# Reading the interface between a minibinder and a reductase activating protein

The target is the anaerobic ribonucleoside-triphosphate reductase activating protein of a Pseudobdellovibrionaceae bacterium, or possibly one domain of it.

Target sequence: MRYSDIKIVLQEVPTEISLAFFITGCPLRCPGCHSVREWNGSIGSELSDKVLENFLQKYQIYISCVLFLGGEWYNETLVKHLKKIKELGFKTALYTGLNKKDVPIEILKNLDYLKYGSYQQQLGGLSSSMTNQNLINVHTNESLNKYFLQGGFDDSAERSANQ

Starting minibinder, 82 residues: MTKEELREIFKEPKGFTVEKVIYSVEDDPGSALVKVKDSDGKYRIYALIYAKGRYYLLPLDDDIEENLDQAKAILSKLKSKL

Structure prediction before any mutation:
Amino acid sequence: MRYSDIKIVLQEVPTEISLAFFITGCPLRCPGCHSVREWNGSIGSELSDKVLENFLQKYQIYISCVLFLGGEWYNETLVKHLKKIKELGFKTALYTGLNKKDVPIEILKNLDYLKYGSYQQQLGGLSSSMTNQNLINVHTNESLNKYFLQGGFDDSAERSANQ
Amino acid sequence: MTKEELREIFKEPKGFTVEKVIYSVEDDPGSALVKVKDSDGKYRIYALIYAKGRYYLLPLDDDIEENLDQAKAILSKLKSKL
């Protein structure tokens, strides 16, 4: 499992401040995708257990959640990382282009939050009322899409969700 | 906080050039939102926060608008985790 970037994100998982990993090697290759560079699995750095622990130690004061932007195609590695993150006391989140029914059960068992549904440009992302995408609390099955329709920190939060 | 102090702090992310201080808080040692240019020429936004005896460099979303009210809200939310 390799990642091209990390960011501290304040909107992508409502109620959480998340350390986001941009995972490379996405097999879906959706038309109009804003992450075309991340389709190449050779790009980025290896996300080892030590690298993950070092990032969590570095940011632990500020974050409550770890967000994977992709990575479900590395099923065993992702499950291992999710278990470690939960063991260390953080919540877990995944953004995937899969439908909910296609998310591996071992991944789903280790998530607190899931965004599912492929990006379809004509429907838009989470800030669109017409989107096919859904962000849920996995434990309650509550949809969190409402937080993206009413904005976040500023008027530009809608643009971030449409990417 | 001075540009020179910021340049010294940003040596940790190799090859970063400070482009702009979006907002700085006058707390000792201070907190700031800073726009930088990485070694590949890509613009990035960092929150700089002093906590627990050291500076934290928090890489933020690069589509954050350079708005004073937004910058204050972001820093306030991040500092509330202390």

The site joins an exposed target strand, Asp5 to Val9, with nearby Leu10 and Ile17 and a helical patch bearing Tyr59, Ile61 and Tyr62. The binder meets it with its third and fourth strands, the following loop and its second helix. All structures and binding outcomes here come from computation, not measurement.

Each variant is compared with its parent, the best design so far. Residues belong to the binder unless identified as the target's.

## The binder's strands and their neighbors

Within the binder, the Y56H mutation increases predicted affinity for the target. Tyr56, on the fourth strand, lies against the target's Ile61 and Tyr62, and histidine keeps only the Tyr62 contact. The smaller ring may fit better, and later models show it hydrogen bonding to that tyrosine. This variant becomes the parent.

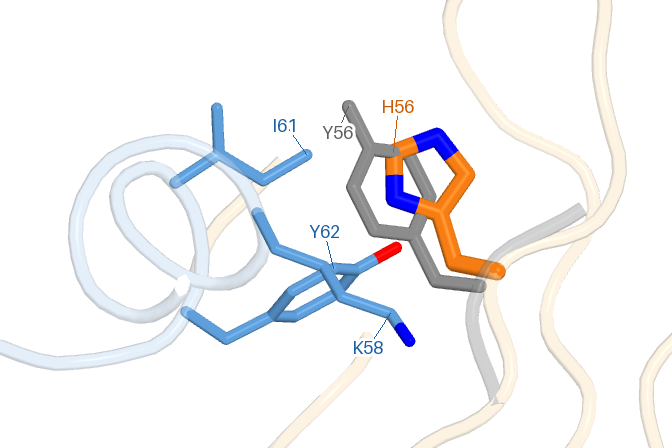
Y56H beside the target's Lys58, Ile61 and Tyr62, with the old side chain gray, the new one orange and target residues blue. Each close-up shows one of several predicted models, with close polar atoms joined by dashes; the text goes by what most predictions agree on, which may be fewer bonds.

On the matter of R44M, I49V and L60I, predicted binding suffers badly. In the parent, third-strand residues Arg44 and Ile49 respectively form a salt bridge with the target's Asp5 and touch its Tyr62, while loop residue Leu60 rests against its Ile8. The variant cannot be placed reliably, so the damage cannot be traced to one mutation. None is kept.

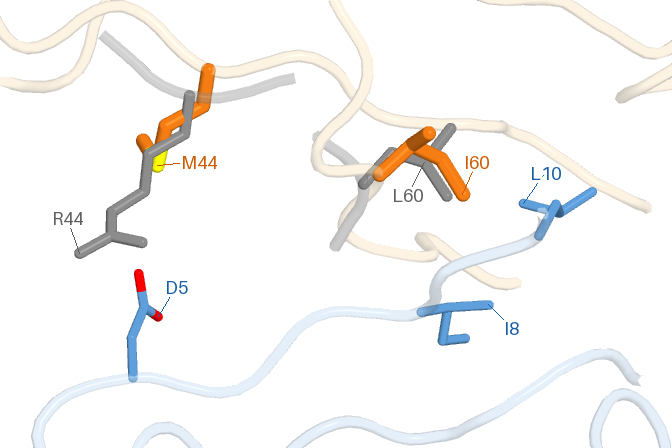
L60I and R44M with the target's Asp5, Ile8 and Leu10.

The modelled grip of the I49L, D61A variant on the target tightens. Leucine preserves the contact between position 49 and the target's Tyr62. In the loop, Asp61 sits near the target's Glu12, whereas alanine is uncharged and only grazes its Lys7 and Ile8. Relief of repulsion is a plausible explanation, though the mutations are not separated. Both carry forward.

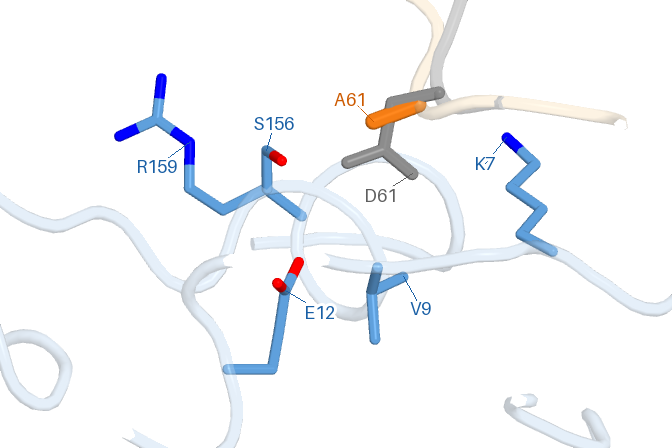
D61A among the target's Lys7, Val9, Glu12, Ser156 and Arg159.

Together, P59V, L78W and L82Y sharply decrease predicted affinity, leaving no dependable pose. Pro59, on the fourth strand, touches the target's Ile6 and Tyr59 and makes a backbone hydrogen bond with its Ile8. Leu78 in the second helix and the terminal Leu82 both meet the target's Tyr62. Losing proline's rigidity or crowding that tyrosine with large rings could each be responsible. The parent stays.

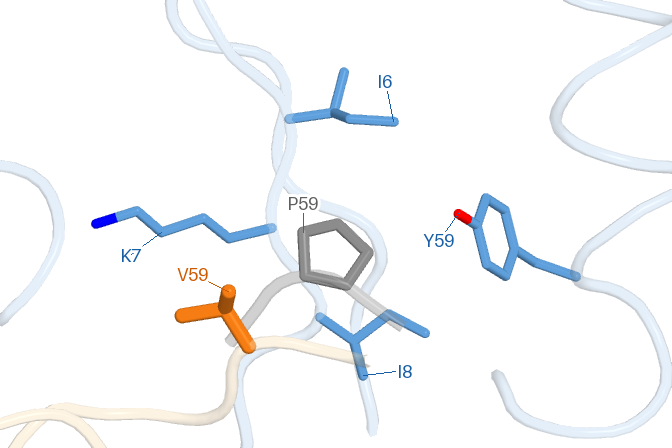
P59V with the target's Ile6, Lys7, Ile8 and Tyr59.

## Around the target's Ile17 and Tyr62

With A47G, A61D and L78I, predicted binding suffers. Position 47, on the third strand, has no lasting target contact either way, and Ile78 meets the target's Ile17 and Tyr62 as leucine does. Asp61, however, restores the negative charge near the target's Glu12, which again suggests repulsion. Leu58 also loses the target's Tyr59, and Lys81 its Tyr62. The variant is set aside.

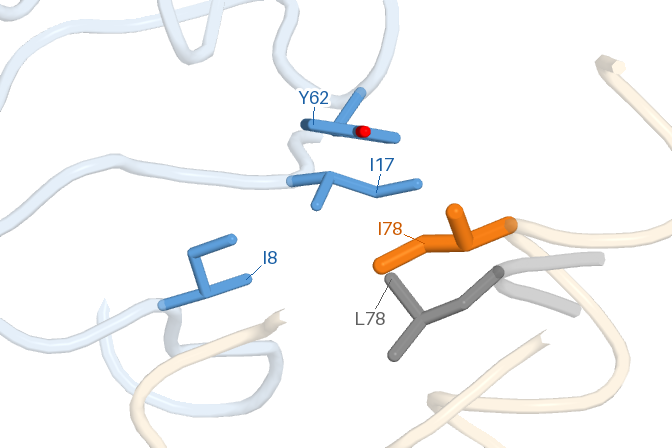
L78I with the target's Ile8, Ile17 and Tyr62.

The computed grip of the D63N, L78A variant loosens greatly. In the loop, Asn63 removes a negative charge near the target's Asp154 and hydrogen bonds to its Glu12, which looks favorable. But Ala78 loses the target's Ile17 and scarcely reaches its Tyr62. The pose shifts, and Lys77 leaves the target's Leu10. The shortened side chain at 78 is the likelier cause, and the parent is retained.

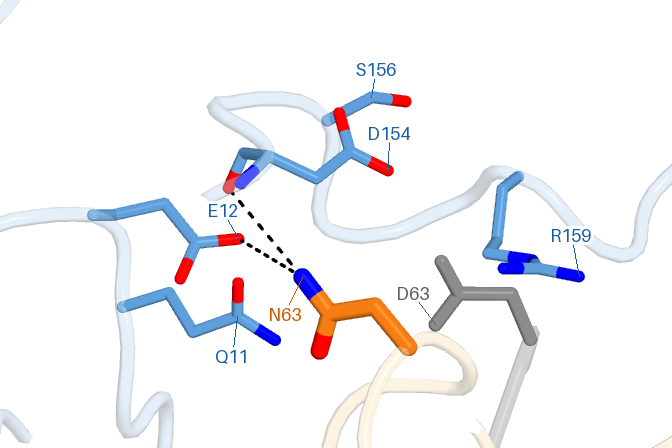
D63N with the target's Gln11, Glu12, Asp154, Ser156 and Arg159.

Within the binder, H56Y and L58I greatly decrease predicted affinity, and no trustworthy pose remains. The parent's His56 hydrogen bonds to the target's Tyr62, while Leu58, on the same strand, nestles among its Ile8, Tyr59 and Tyr62. Since the starting design docks with Tyr56, suspicion also falls on isoleucine, whose branch near the backbone may fit this hollow poorly. Neither mutation is kept.

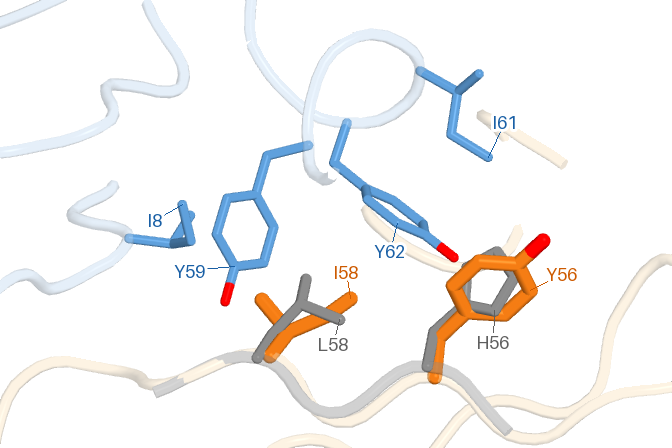
L58I and H56Y with the target's Ile8, Tyr59, Ile61 and Tyr62.

On the matter of A47G, D63N and I74Y, predicted binding improves. Gly47 again makes no steady contact. Asn63 trades repulsion with the target's Asp154 for hydrogen bonds to that residue's backbone and to the target's Glu12. In the second helix, Ile74 touches only the target's Leu10; tyrosine also reaches its Ile17 and hydrogen bonds to the backbone of its Tyr62.

The pose shifts, pairing Ala61 with the backbone of the target's Ile8, while Lys77 loses its contacts. All three mutations carry forward and share the credit. Notice that A47G and D63N each appear in an earlier discarded variant: a combined result does not judge every member.

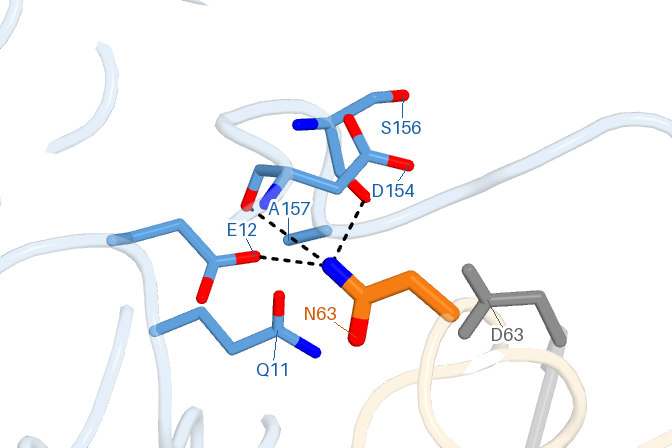
D63N with the target's Gln11, Glu12, Asp154, Ser156 and Ala157.

## The loop and the target's C-terminal segment

The modelled grip of the P59L, E66Y variant loosens greatly, with no convincing pose. Loop residue Glu66 forms a salt bridge with the target's Arg159, despite lying near its Asp154, and tyrosine cannot supply that charge. Pro59 is replaced in a poorly ranked variant for the second time, hinting that it holds the strand in shape, though it never changes alone. The parent stands.

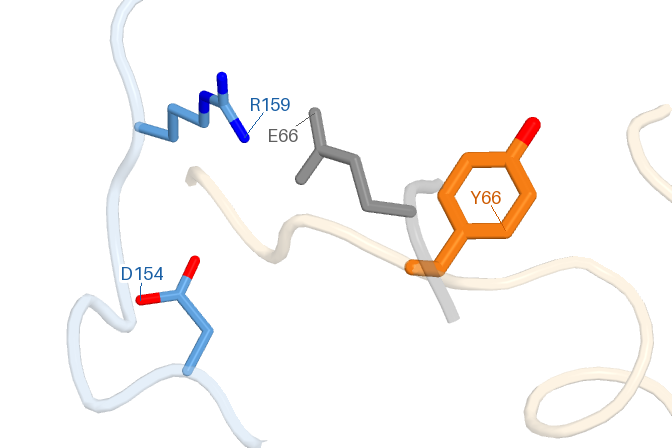
E66Y near the target's Asp154 and Arg159, with the variant laid onto the earlier design's pose.

Together, D62Y and N63Q decrease predicted affinity. Asp62 makes a salt bridge with the target's Lys7 and a backbone hydrogen bond with its Ala157; tyrosine exchanges these for contact with its Ser160. The longer Gln63 keeps the bond to the target's Glu12 but loses its Asp154. Short polar side chains seem better matched here, and both are retained.

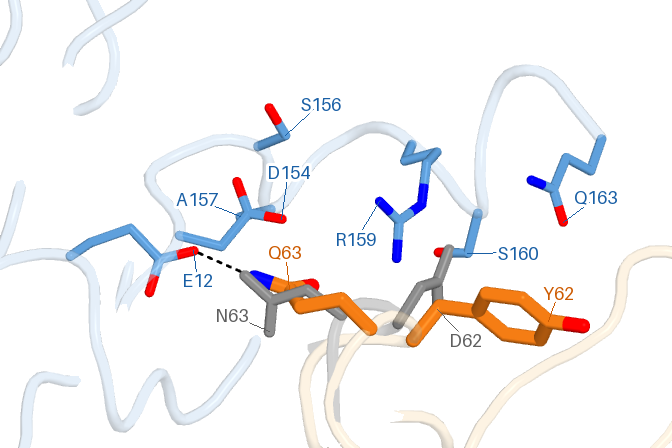
D62Y and N63Q with the target's Glu12, Asp154, Ser156, Ala157, Arg159, Ser160 and Gln163.

## The second helix and the surrounding contacts

With R44Y and L78Q, predicted binding is essentially unaffected. Tyr44 gives up the salt bridge and merely brushes the target's Asp5, while Gln78 still lies against its Tyr62. Leu49 and Leu58 gain contacts with the target's tyrosines as Glu66 and Leu82 lose contacts elsewhere. The Arg44 salt bridge thus looks dispensable in this setting, and reach may matter more than hydrophobicity at 78. The parent is unchanged.

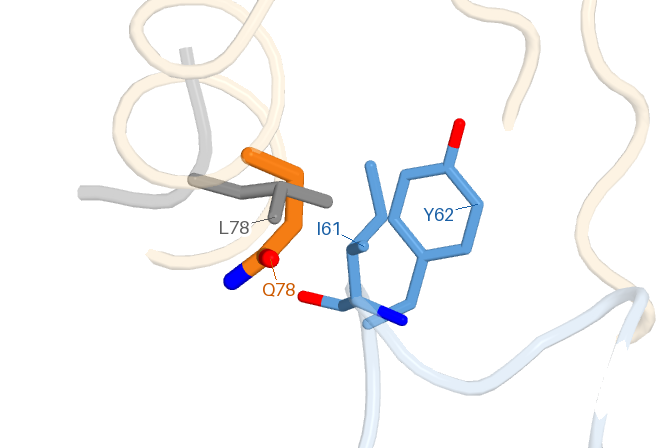
L78Q beside the target's Ile61 and Tyr62.

The computed grip of the L60W, Q70Y variant loosens markedly. Trp60 adds the target's Leu10 to the existing contact with its Ile8. However, Gln70, in the second helix, hydrogen bonds to the target's Gln11 and the backbone of its Leu10, and tyrosine keeps only nonpolar contact with that leucine. Added bulk apparently fails to repay the lost bonds, and the variant is dropped.

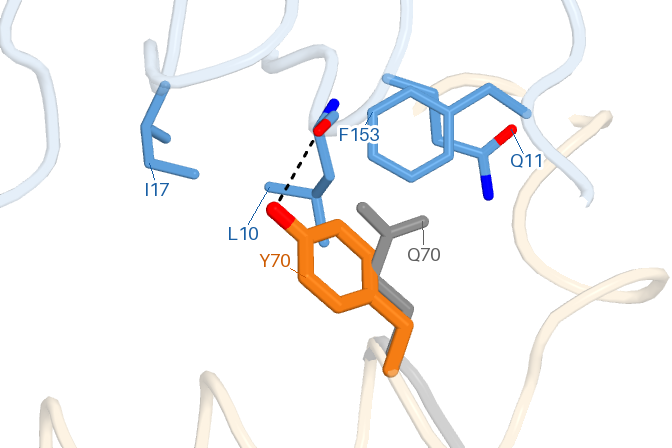
Q70Y with the target's Leu10, Gln11, Ile17 and Phe153.

Within the binder, R54N, Q70H and A71Q strongly decrease predicted affinity. Arg54 on the fourth strand and Ala71 in the helix make only glancing contacts, which their replacements lose. His70 still bonds to the target's Gln11 but leaves its Leu10, and Tyr74 loses its backbone hydrogen bond to the target's Tyr62. The helix may be seated less well. None of these is kept.

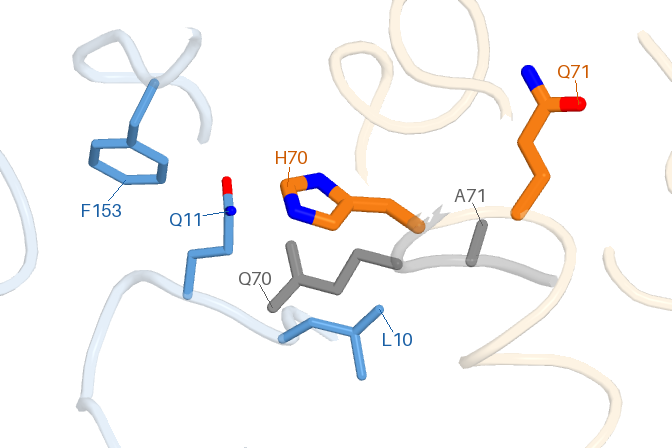
Q70H and A71Q with the target's Leu10, Gln11 and Phe153.

On the matter of A61L, D62G and Q70S, predicted binding suffers severely, and the pose becomes uncertain. Leucine may crowd the spot where Ala61 pairs with the target's Ile8. Glycine removes the charge facing its Lys7, and serine is probably too short to reproduce the bonds of Gln70. Any of these could contribute, and the parent remains.

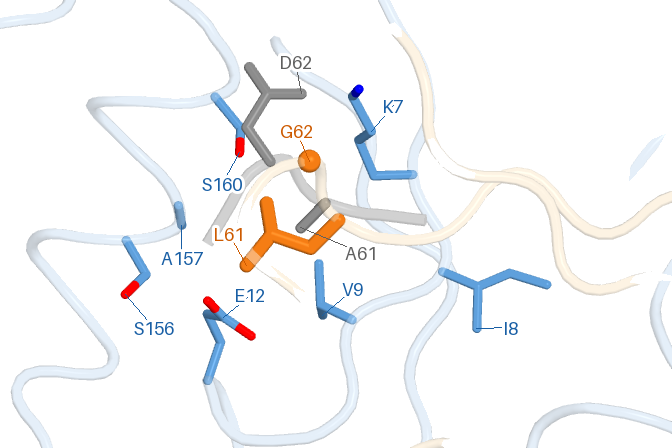
A61L and D62G with the target's Lys7, Ile8, Val9, Glu12, Ser156, Ala157 and Ser160.

The modelled grip of the P13E, N67Y variant tightens. Position 13, in the first helix, has no persistent target contact before or after. In the loop, Asn67 hydrogen bonds to the target's Gln11, whereas tyrosine lies against both its Gln11 and Asp154 and bonds to the aspartate. Asn63 switches from the target's Glu12 to its Ser156. Tyr67 is the more visible explanation, although an indirect effect of Glu13 is possible. Both are kept.

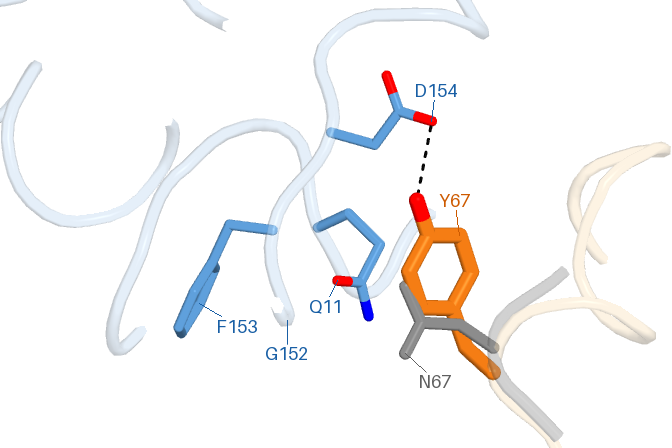
N67Y with the target's Gln11, Gly152, Phe153 and Asp154.

## What this target asks of a binder

That last variant is the best overall, with a confidently modelled interface and far better predicted binding than the start. It carries P13E, A47G, I49L, Y56H, D61A, D63N, N67Y and I74Y.

Final sequence: MTKEELREIFKEEKGFTVEKVIYSVEDDPGSALVKVKDSDGKYRIYGLLYAKGRYHLLPLADNIEEYLDQAKAYLSKLKSKL

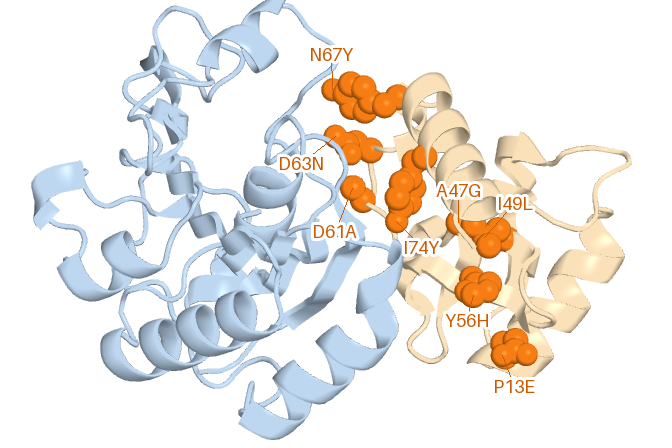
The whole final complex, with the target pale blue, the binder pale orange and side chains that differ from the start as orange spheres.

The predictions favor backbone pairing with the target's Ile8 through Pro59 and a small, uncharged residue at 61, with leucines at 58 and 60 covering its side chain. Around the target's Tyr62, they favor histidine at 56, the only mutation tested alone, and a medium-length side chain at 78. Tyrosine at 74 spans the target's nonpolar Ile8, Leu10 and Ile17.

At the polar edge, they favor Asp62 facing the target's Lys7, Asn63 and Tyr67 engaging its Asp154, and Gln70 bonding to its Gln11. Position 44 appears more tolerant.

With the caution that these changes come in combinations, the predictions argue against acidic residues at 61 and 63, alanine at 78, and replacing Leu58, Pro59, Asp62 or Gln70. Large rings fare best where they add a hydrogen bond as well as surface contact.